# Minibinder mutants against ABC-three component system middle component 2

The target is ABC-three component system middle component 2, from Flavobacteriaceae.

Target sequence: MIKLEGKYKYLIGMMRVLTLMSAFEKSKSYQMTFDKLILLDFYMRFPKTMLNLENYSLDFEELYSFYHSYPDREYYQEILRILISKKLIEKEIRNSNFIYTISHSGYELVNSIDNLYSKNLISTALLIKKNISKLSETNMKEEISSKSLNNIHLLI

Starting binder sequence: MSKEEIKKYLKEIINFLEFMIQFLELYMSIPDDDDDDDDDDDDDAYVIEILEEIKEELKEVKKKLEEVEKQ

Nothing here is measured: all structures and effects on binding come from computational prediction.

## 1. E12R+F19Y+M20G

In the starting binder, Glu12 grazes target Ser57 and Leu58, Phe19 rests on target Met15, Ile113, Tyr117, Ser118 and Leu121, and Met20 meets target Tyr8, Leu11 and Met15. Predicted affinity for this mutant stays about the same, so the start remains the running best.

Arg12 stays peripheral, Tyr19 trades target Leu121 for Asn115, and Gly20 gives up nearly all packing. New hydrogen bonds from binder Tyr27 to target Ile82 and Ser85 may compensate.

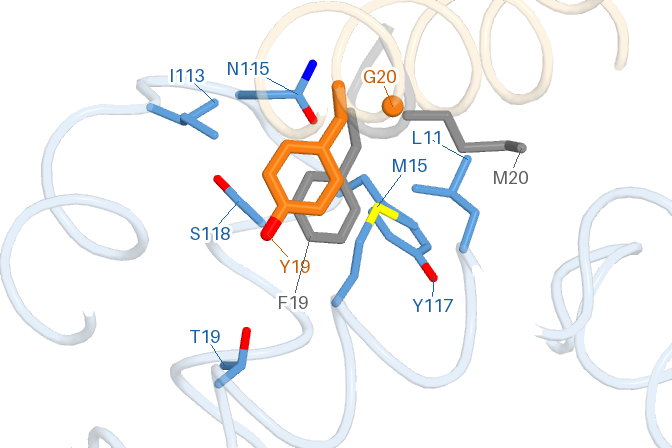
F19Y and M20G near target Leu11, Met15 and Tyr117, with old side chains gray, new ones orange and target residues blue. Each close-up shows one of several predicted models, with close polar atoms joined by dashes; the description keeps to bonds found in a majority of the models.

## 2. L17I+Q22N+L26T

Binder Leu17 has no stable contact, Gln22 touches target Ile113 and hydrogen-bonds to the Asp114 backbone, and Leu26 covers target Leu109, Ser112 and Ile113. With these mutations, the binder is predicted to hold the target less firmly, and they are dropped.

Asn22 loses the hydrogen bond, Thr26 keeps only target Leu109, and the binder shifts. The shorter side chains may fail to reach across this edge of the site.

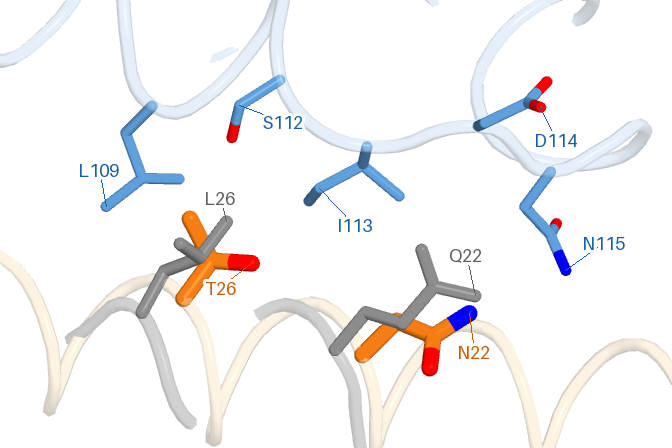
L26T and Q22N beside target Leu109, Ser112, Ile113 and Asp114.

## 3. I13M+Y27F

Binder Ile13 brushes target Met1, while Tyr27 lies against target Ile82 and Lys86. In the model, the pair appears to boost binding, and this mutant becomes the running best.

Met13 reaches target Ile2, and Phe27 adds target Met14 and Leu88. Removing the hydroxyl plausibly lets the ring settle among nonpolar side chains, although either mutation could supply the gain.

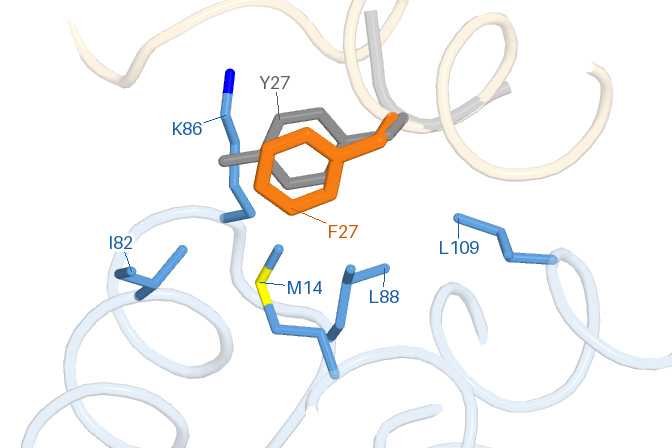
Y27F among target Met14, Ile82, Lys86 and Leu88.

## 4. N15Y+F27Q+E53I

Binder Asn15 hydrogen-bonds through its backbone to target Asn115, and Phe27 occupies its nonpolar patch. Glu53, on the second helix, forms a salt bridge with target Lys7 and a hydrogen bond with Tyr8. The predicted binding outlook is strongly negative, and the mutant is set aside.

Tyr15 adds target Leu116, but Gln27 retains only target Lys86 and Ile53 loses contact. Replacing the ring with a polar amide is a likely cost.

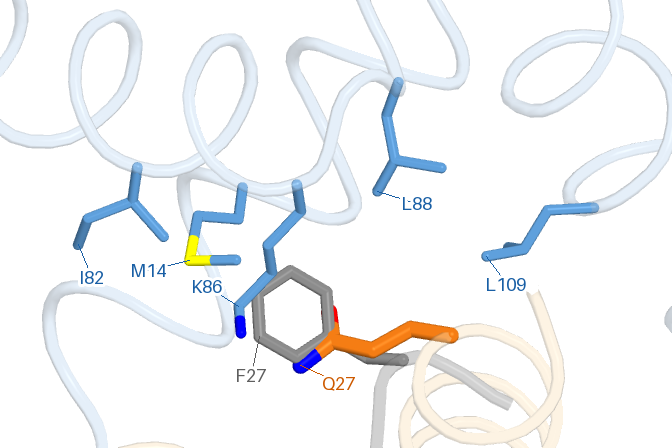
F27Q facing target Met14, Ile82, Lys86 and Leu88.

## 5. F16K+F23Y

Binder Phe16 contacts target Ile12, Phe60 and Tyr117, while Phe23 sits among target Leu11, Met14, Met15, Leu18, Leu109 and Ile113. Predicted affinity goes down sharply, so neither mutation is kept.

Lys16 touches only target Tyr117. Tyr23 keeps most neighbors and hydrogen-bonds to the target Met14 backbone. That bond may not repay the cost of burying a hydroxyl, and the lysine charge may also suit its surroundings poorly.

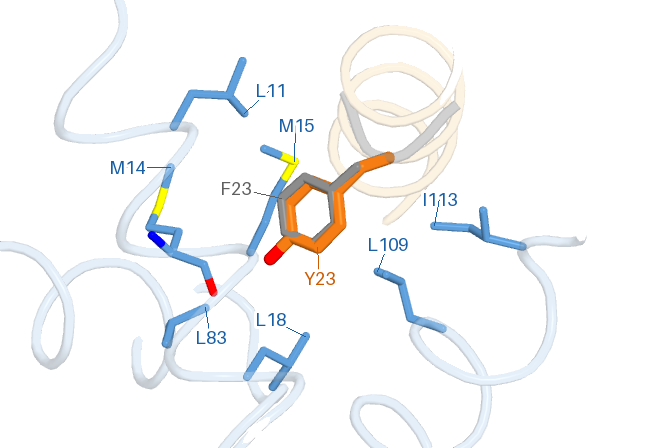
F23Y surrounded by target Leu11, Met14, Met15, Leu18, Leu109 and Ile113.

## 6. S2T+M13Q+F16L

Binder Ser2 makes no lasting contact, Met13 touches target Ile2, and Phe16 meets target Ile12, Phe60 and Tyr117. With these mutations, the modelled binder holds the target about as firmly, leaving the running best unchanged.

Gln13 and Leu16 both meet target Leu4, and Leu16 keeps Tyr117. Rearranged packing seems able to replace the ring at position 16.

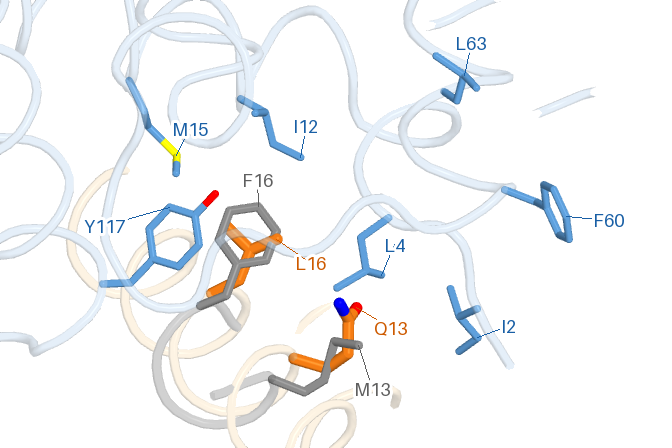
F16L and M13Q near target Ile2, Leu4, Phe60 and Tyr117.

## 7. F16L+L17M+F19Y

Binder Phe16 and Phe19 both lean on target Tyr117, whereas Leu17 has no regular partner. The combination appears neutral in the prediction and is not adopted.

Leu16 loses target Ile12 and Tyr19 loses target Leu121, while Met17 gains target Leu4. Binder Glu57 also engages target Lys7 and Tyr8, so small gains and losses may cancel.

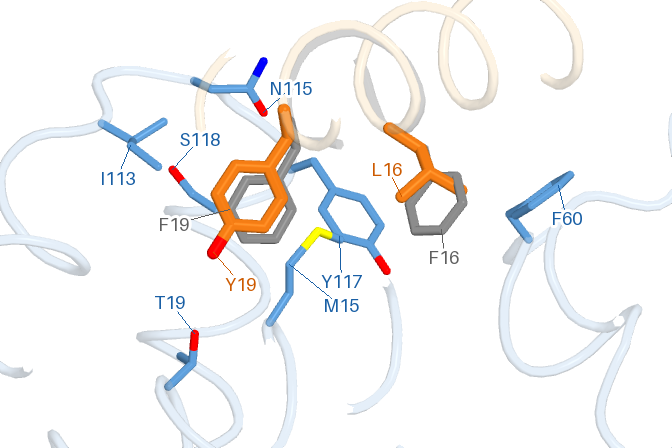
F19Y and F16L near target Met15, Phe60, Ile113 and Tyr117.

## 8. F16A+E57Q+E60T

Binder Phe16 spans target Ile12, Phe60 and Tyr117, Glu57 skims target Lys3, and Glu60 has no steady partner. The computed binding outlook is negative, and the running best stands.

Ala16 scarcely reaches target Tyr117, and Gln57 makes only glancing contacts. Alanine is probably too short here, and removing acids may weaken attraction to the target's nearby lysines.

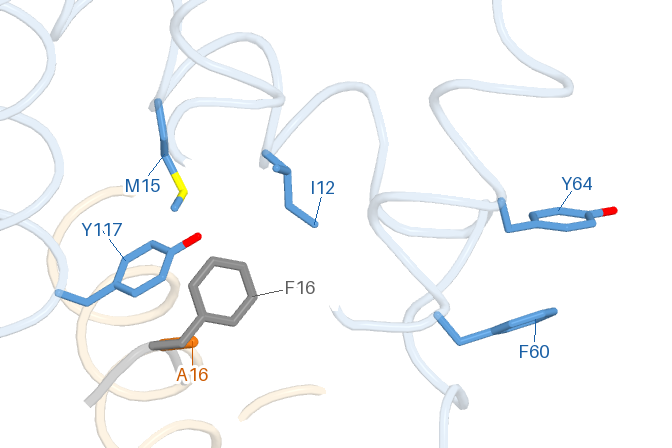
F16A opposite target Ile12, Phe60 and Tyr117.

## 9. F19L+D33F

Binder Phe19 lies between target Met15 and the stretch from Ile113 to Leu121, and Asp33, in the loop, forms a salt bridge with target Lys87. Predicted affinity falls steeply, and the mutant is discarded.

Leu19 exchanges target Leu121 for Asn115. Phe33 rests on target Lys86 and Lys87 and bonds to Ser85 backbone to backbone. Losing the charge pair may contribute, but the two effects cannot be separated.

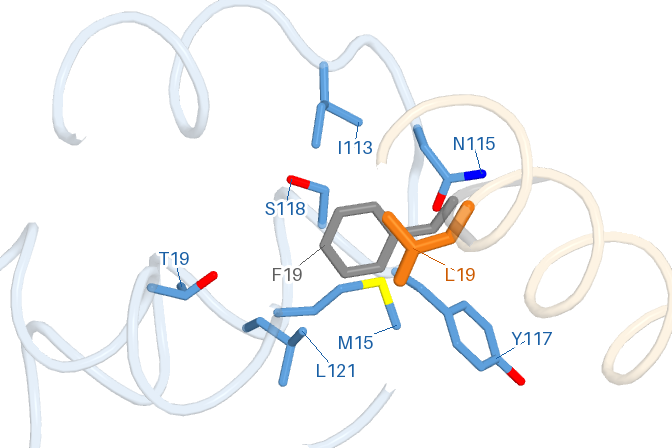
F19L beside target Met15, Ile113, Asn115, Tyr117 and Leu121.

## 10. F19L+I50L

The same binder Phe19 is replaced, now together with Ile50, which leans on target Tyr8. The binder is predicted to hold the target much less firmly, and both mutations are left behind.

Leu19 gains target Asn115 but loses Ser118 and Leu121, while Leu50 keeps target Tyr8. These modest changes do not explain so large a drop, though its recurrence casts suspicion on leucine at 19.

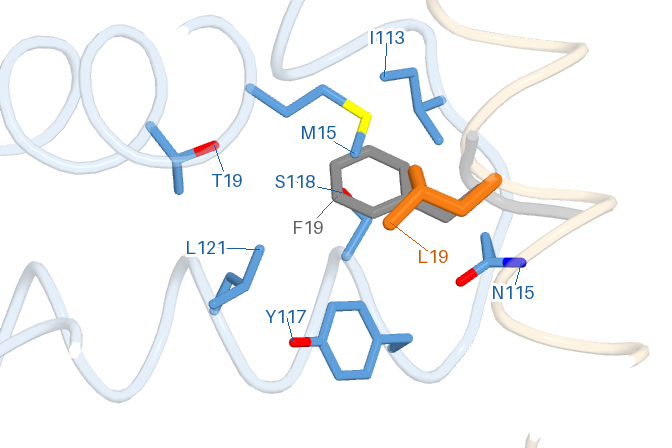
F19L near target Met15, Tyr117, Ser118 and Leu121.

## 11. L26F+F27E+E53Q

Binder Leu26 touches target Leu109 and Ile113, Phe27 meets target Met14, Ile82, Lys86 and Leu88, and Glu53 pairs with target Lys7 and Tyr8. In the model, the set appears to compromise binding severely and is not retained.

Phe26 leaves target Ile113 for Glu108 and Ser112, and Gln53 loses the salt bridge. Glu27, like Gln27 earlier, keeps only target Lys86, again suggesting that this patch needs a nonpolar partner.

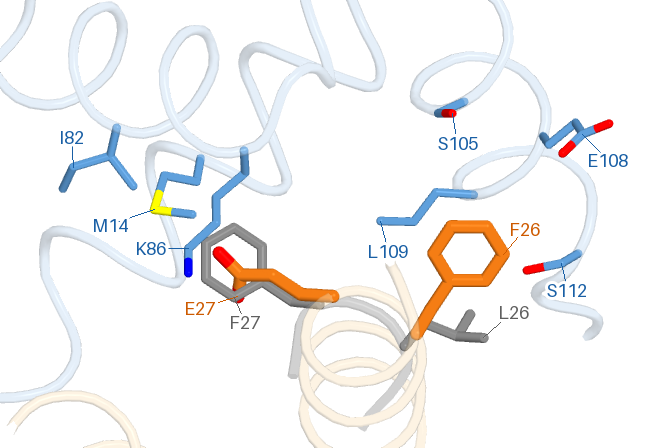
F27E and L26F near target Ile82, Lys86, Glu108, Leu109 and Ser112.

## 12. K8R+F19Y+E53P

Binder Lys8 has no consistent contact, Phe19 sits by target Met15 and Tyr117, and Glu53 bonds to target Lys7 and Tyr8. The predicted binding outlook is roughly neutral, so the running best is unchanged.

Arg8 brushes target Ser57, Tyr19 preserves the ring's contacts, and Pro53 loses both bonds. The Glu53 salt bridge thus seems dispensable, perhaps offset by new ones from binder Asp43 and Asp44 to target Arg81 and Lys86.

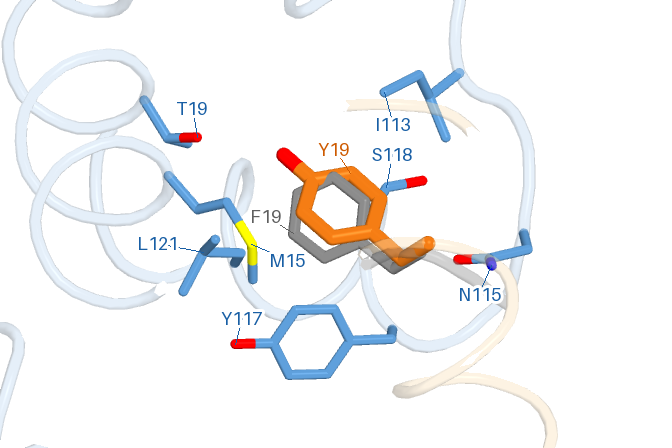
F19Y against target Met15, Ile113, Tyr117 and Leu121.

## 13. E18K+L26R+I54R

Binder Glu18 grazes target Asn115, Leu26 covers target Leu109 and Ile113, and Ile54 rests on target Tyr8. Predicted affinity drops greatly, and the mutant is abandoned.

Arg26 hydrogen-bonds to target Ser112 but loses Ile113. Arg54 hydrogen-bonds to target Tyr8, while the salt bridge from binder Glu53 to target Lys7 disappears. Positive charge probably fits poorly beside these nonpolar surfaces and near that lysine.

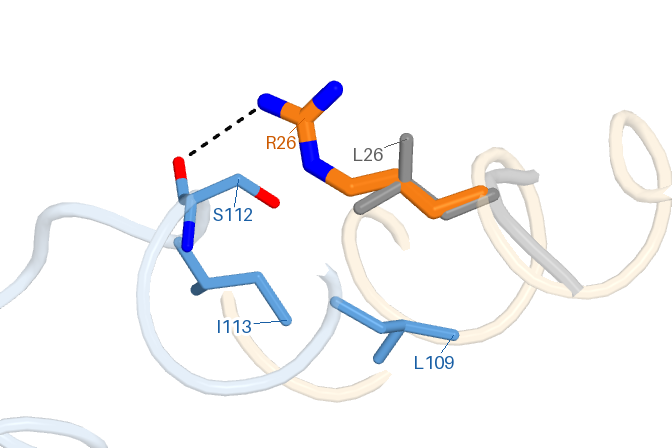
L26R next to target Leu109, Ser112 and Ile113.

## 14. F23L+I50V

Binder Phe23 fills the pocket between target Leu11, Met14, Met15, Leu18, Leu109 and Ile113, and Ile50 contacts target Tyr8. With this pair, the modelled binder holds the target far less firmly, and the running best stays.

Leu23 reaches only target Leu11 and Met15, Val50 moves to target Leu4, and the binder sits differently. An underfilled pocket is the likeliest cause, though Val50 may contribute.

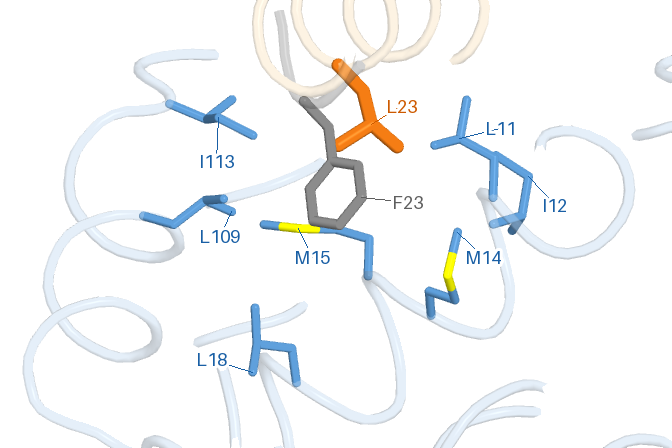
F23L amid target Leu11, Met14, Met15, Leu18, Leu109 and Ile113.

## 15. M13Q+N15I+E57D

Binder Met13 touches target Ile2, the Asn15 backbone bonds to target Asn115, and Glu57 just reaches target Lys3. Computationally, these mutations appear to compromise binding, and they are not carried forward.

Gln13 moves to target Leu63, Ile15 adds target Leu116 and Tyr117, and Asp57 bonds to target Lys7 and Tyr8. These contacts look favorable and leave the decline unexplained.

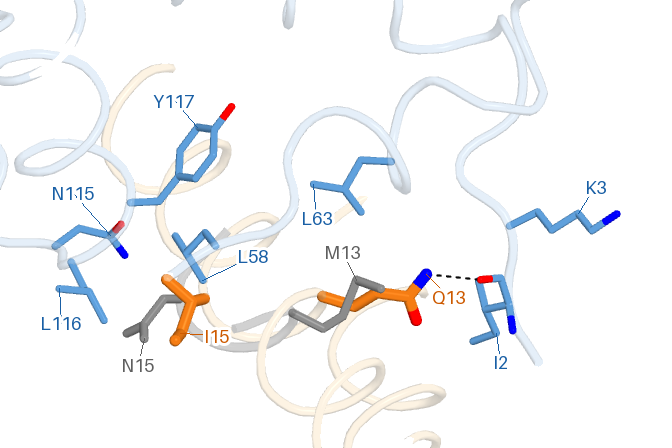
N15I and M13Q near target Ile2, Leu63, Asn115, Leu116 and Tyr117.

## 16. L24Q+D32N

Binder Leu24 rests on target Leu11, and Asp32 forms a salt bridge with target Lys86. The computed binding outlook is about neutral, and the running best is retained.

Gln24 still meets target Leu11, and Asn32 hydrogen-bonds to target Lys86. Both positions seem to accept an amide that keeps the original partner.

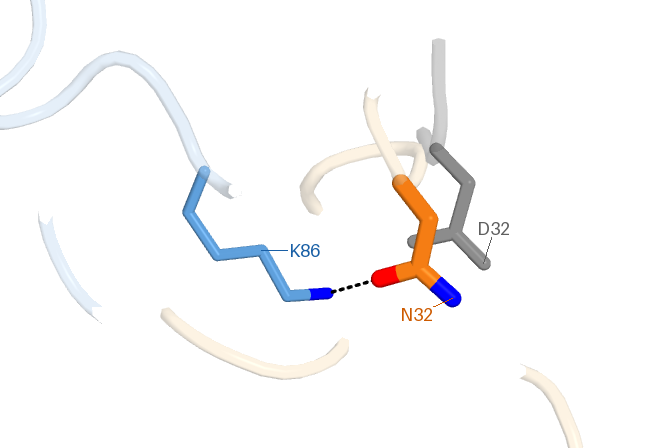
D32N beside target Lys86.

## 17. F16Q+F19A+E57D

Binder Phe16 and Phe19 cover target residues including Ile12, Met15, Phe60 and Tyr117, while Glu57 skims target Lys3. Predicted affinity goes up, and this mutant becomes the running best.

Gln16 touches target Leu4 and hydrogen-bonds to Tyr117, while Ala19 meets only target Asn115 and Tyr117. Asp57 forms a salt bridge with target Lys7 and a hydrogen bond with Tyr8. Binder Met13 and Leu17 gain target Leu4, and Met20 gains target Ile12. Removing both rings may let the helix reseat, which would explain why alanine is accepted where leucine fared badly. No mutation earns sole credit, and E57D also appears in the less favorable mutant 15.

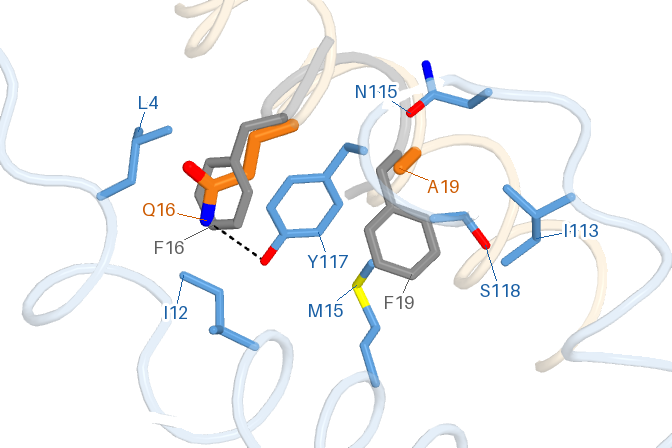
F19A and F16Q near target Leu4, Met15, Asn115 and Tyr117.

## What the predictions favor

The best design overall is mutant 17, which carries I13M+F16Q+F19A+Y27F+E57D and has a confidently predicted interface.

Final binder sequence: MSKEEIKKYLKEMINQLEAMIQFLELFMSIPDDDDDDDDDDDDDAYVIEILEEIKEDLKEVKKKLEEVEKQ

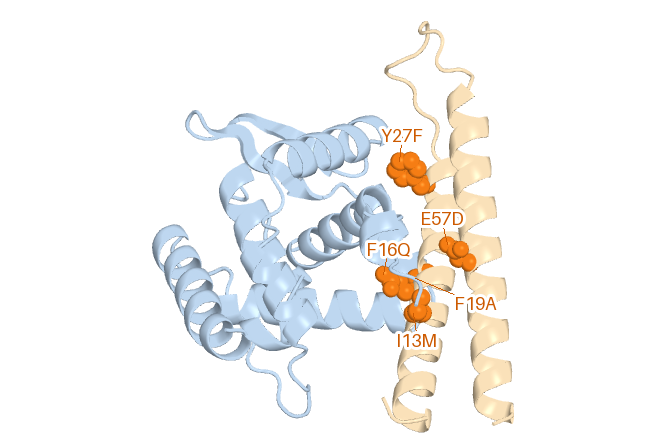
The whole final complex, with the target pale blue, the binder pale orange and side chains that differ from the start as orange spheres.

Because mutations are always combined, single-position preferences are inferences. The predictions favor a nonpolar core on the binder's first helix: Phe23 against target Leu11, Met14, Met15, Leu109 and Ile113, Phe27 against target Ile82, Lys86 and Leu88, and Leu26 against target Leu109. Near target Tyr117, rings at binder positions 16 and 19 are optional, and the best design uses a hydrogen-bonding Gln16 with a small Ala19.

Around this core, the favored design places Met13 on target Ile2 and Leu4, and Ile50 and Ile54 on the helix facing target Tyr8. Its acidic Glu53 and Asp57 meet target Lys7, and Asp33 meets target Lys87, although Glu53 is replaceable.

The predictions argue against Tyr or Leu at binder position 23, Gln or Glu at 27, and Thr, Phe or Arg at 26. Leu at 19, Lys or Ala at 16, bulky hydrophobic residues at 15, and replacements of Ile50 or Ile54 also occur only in mutants predicted to bind more weakly.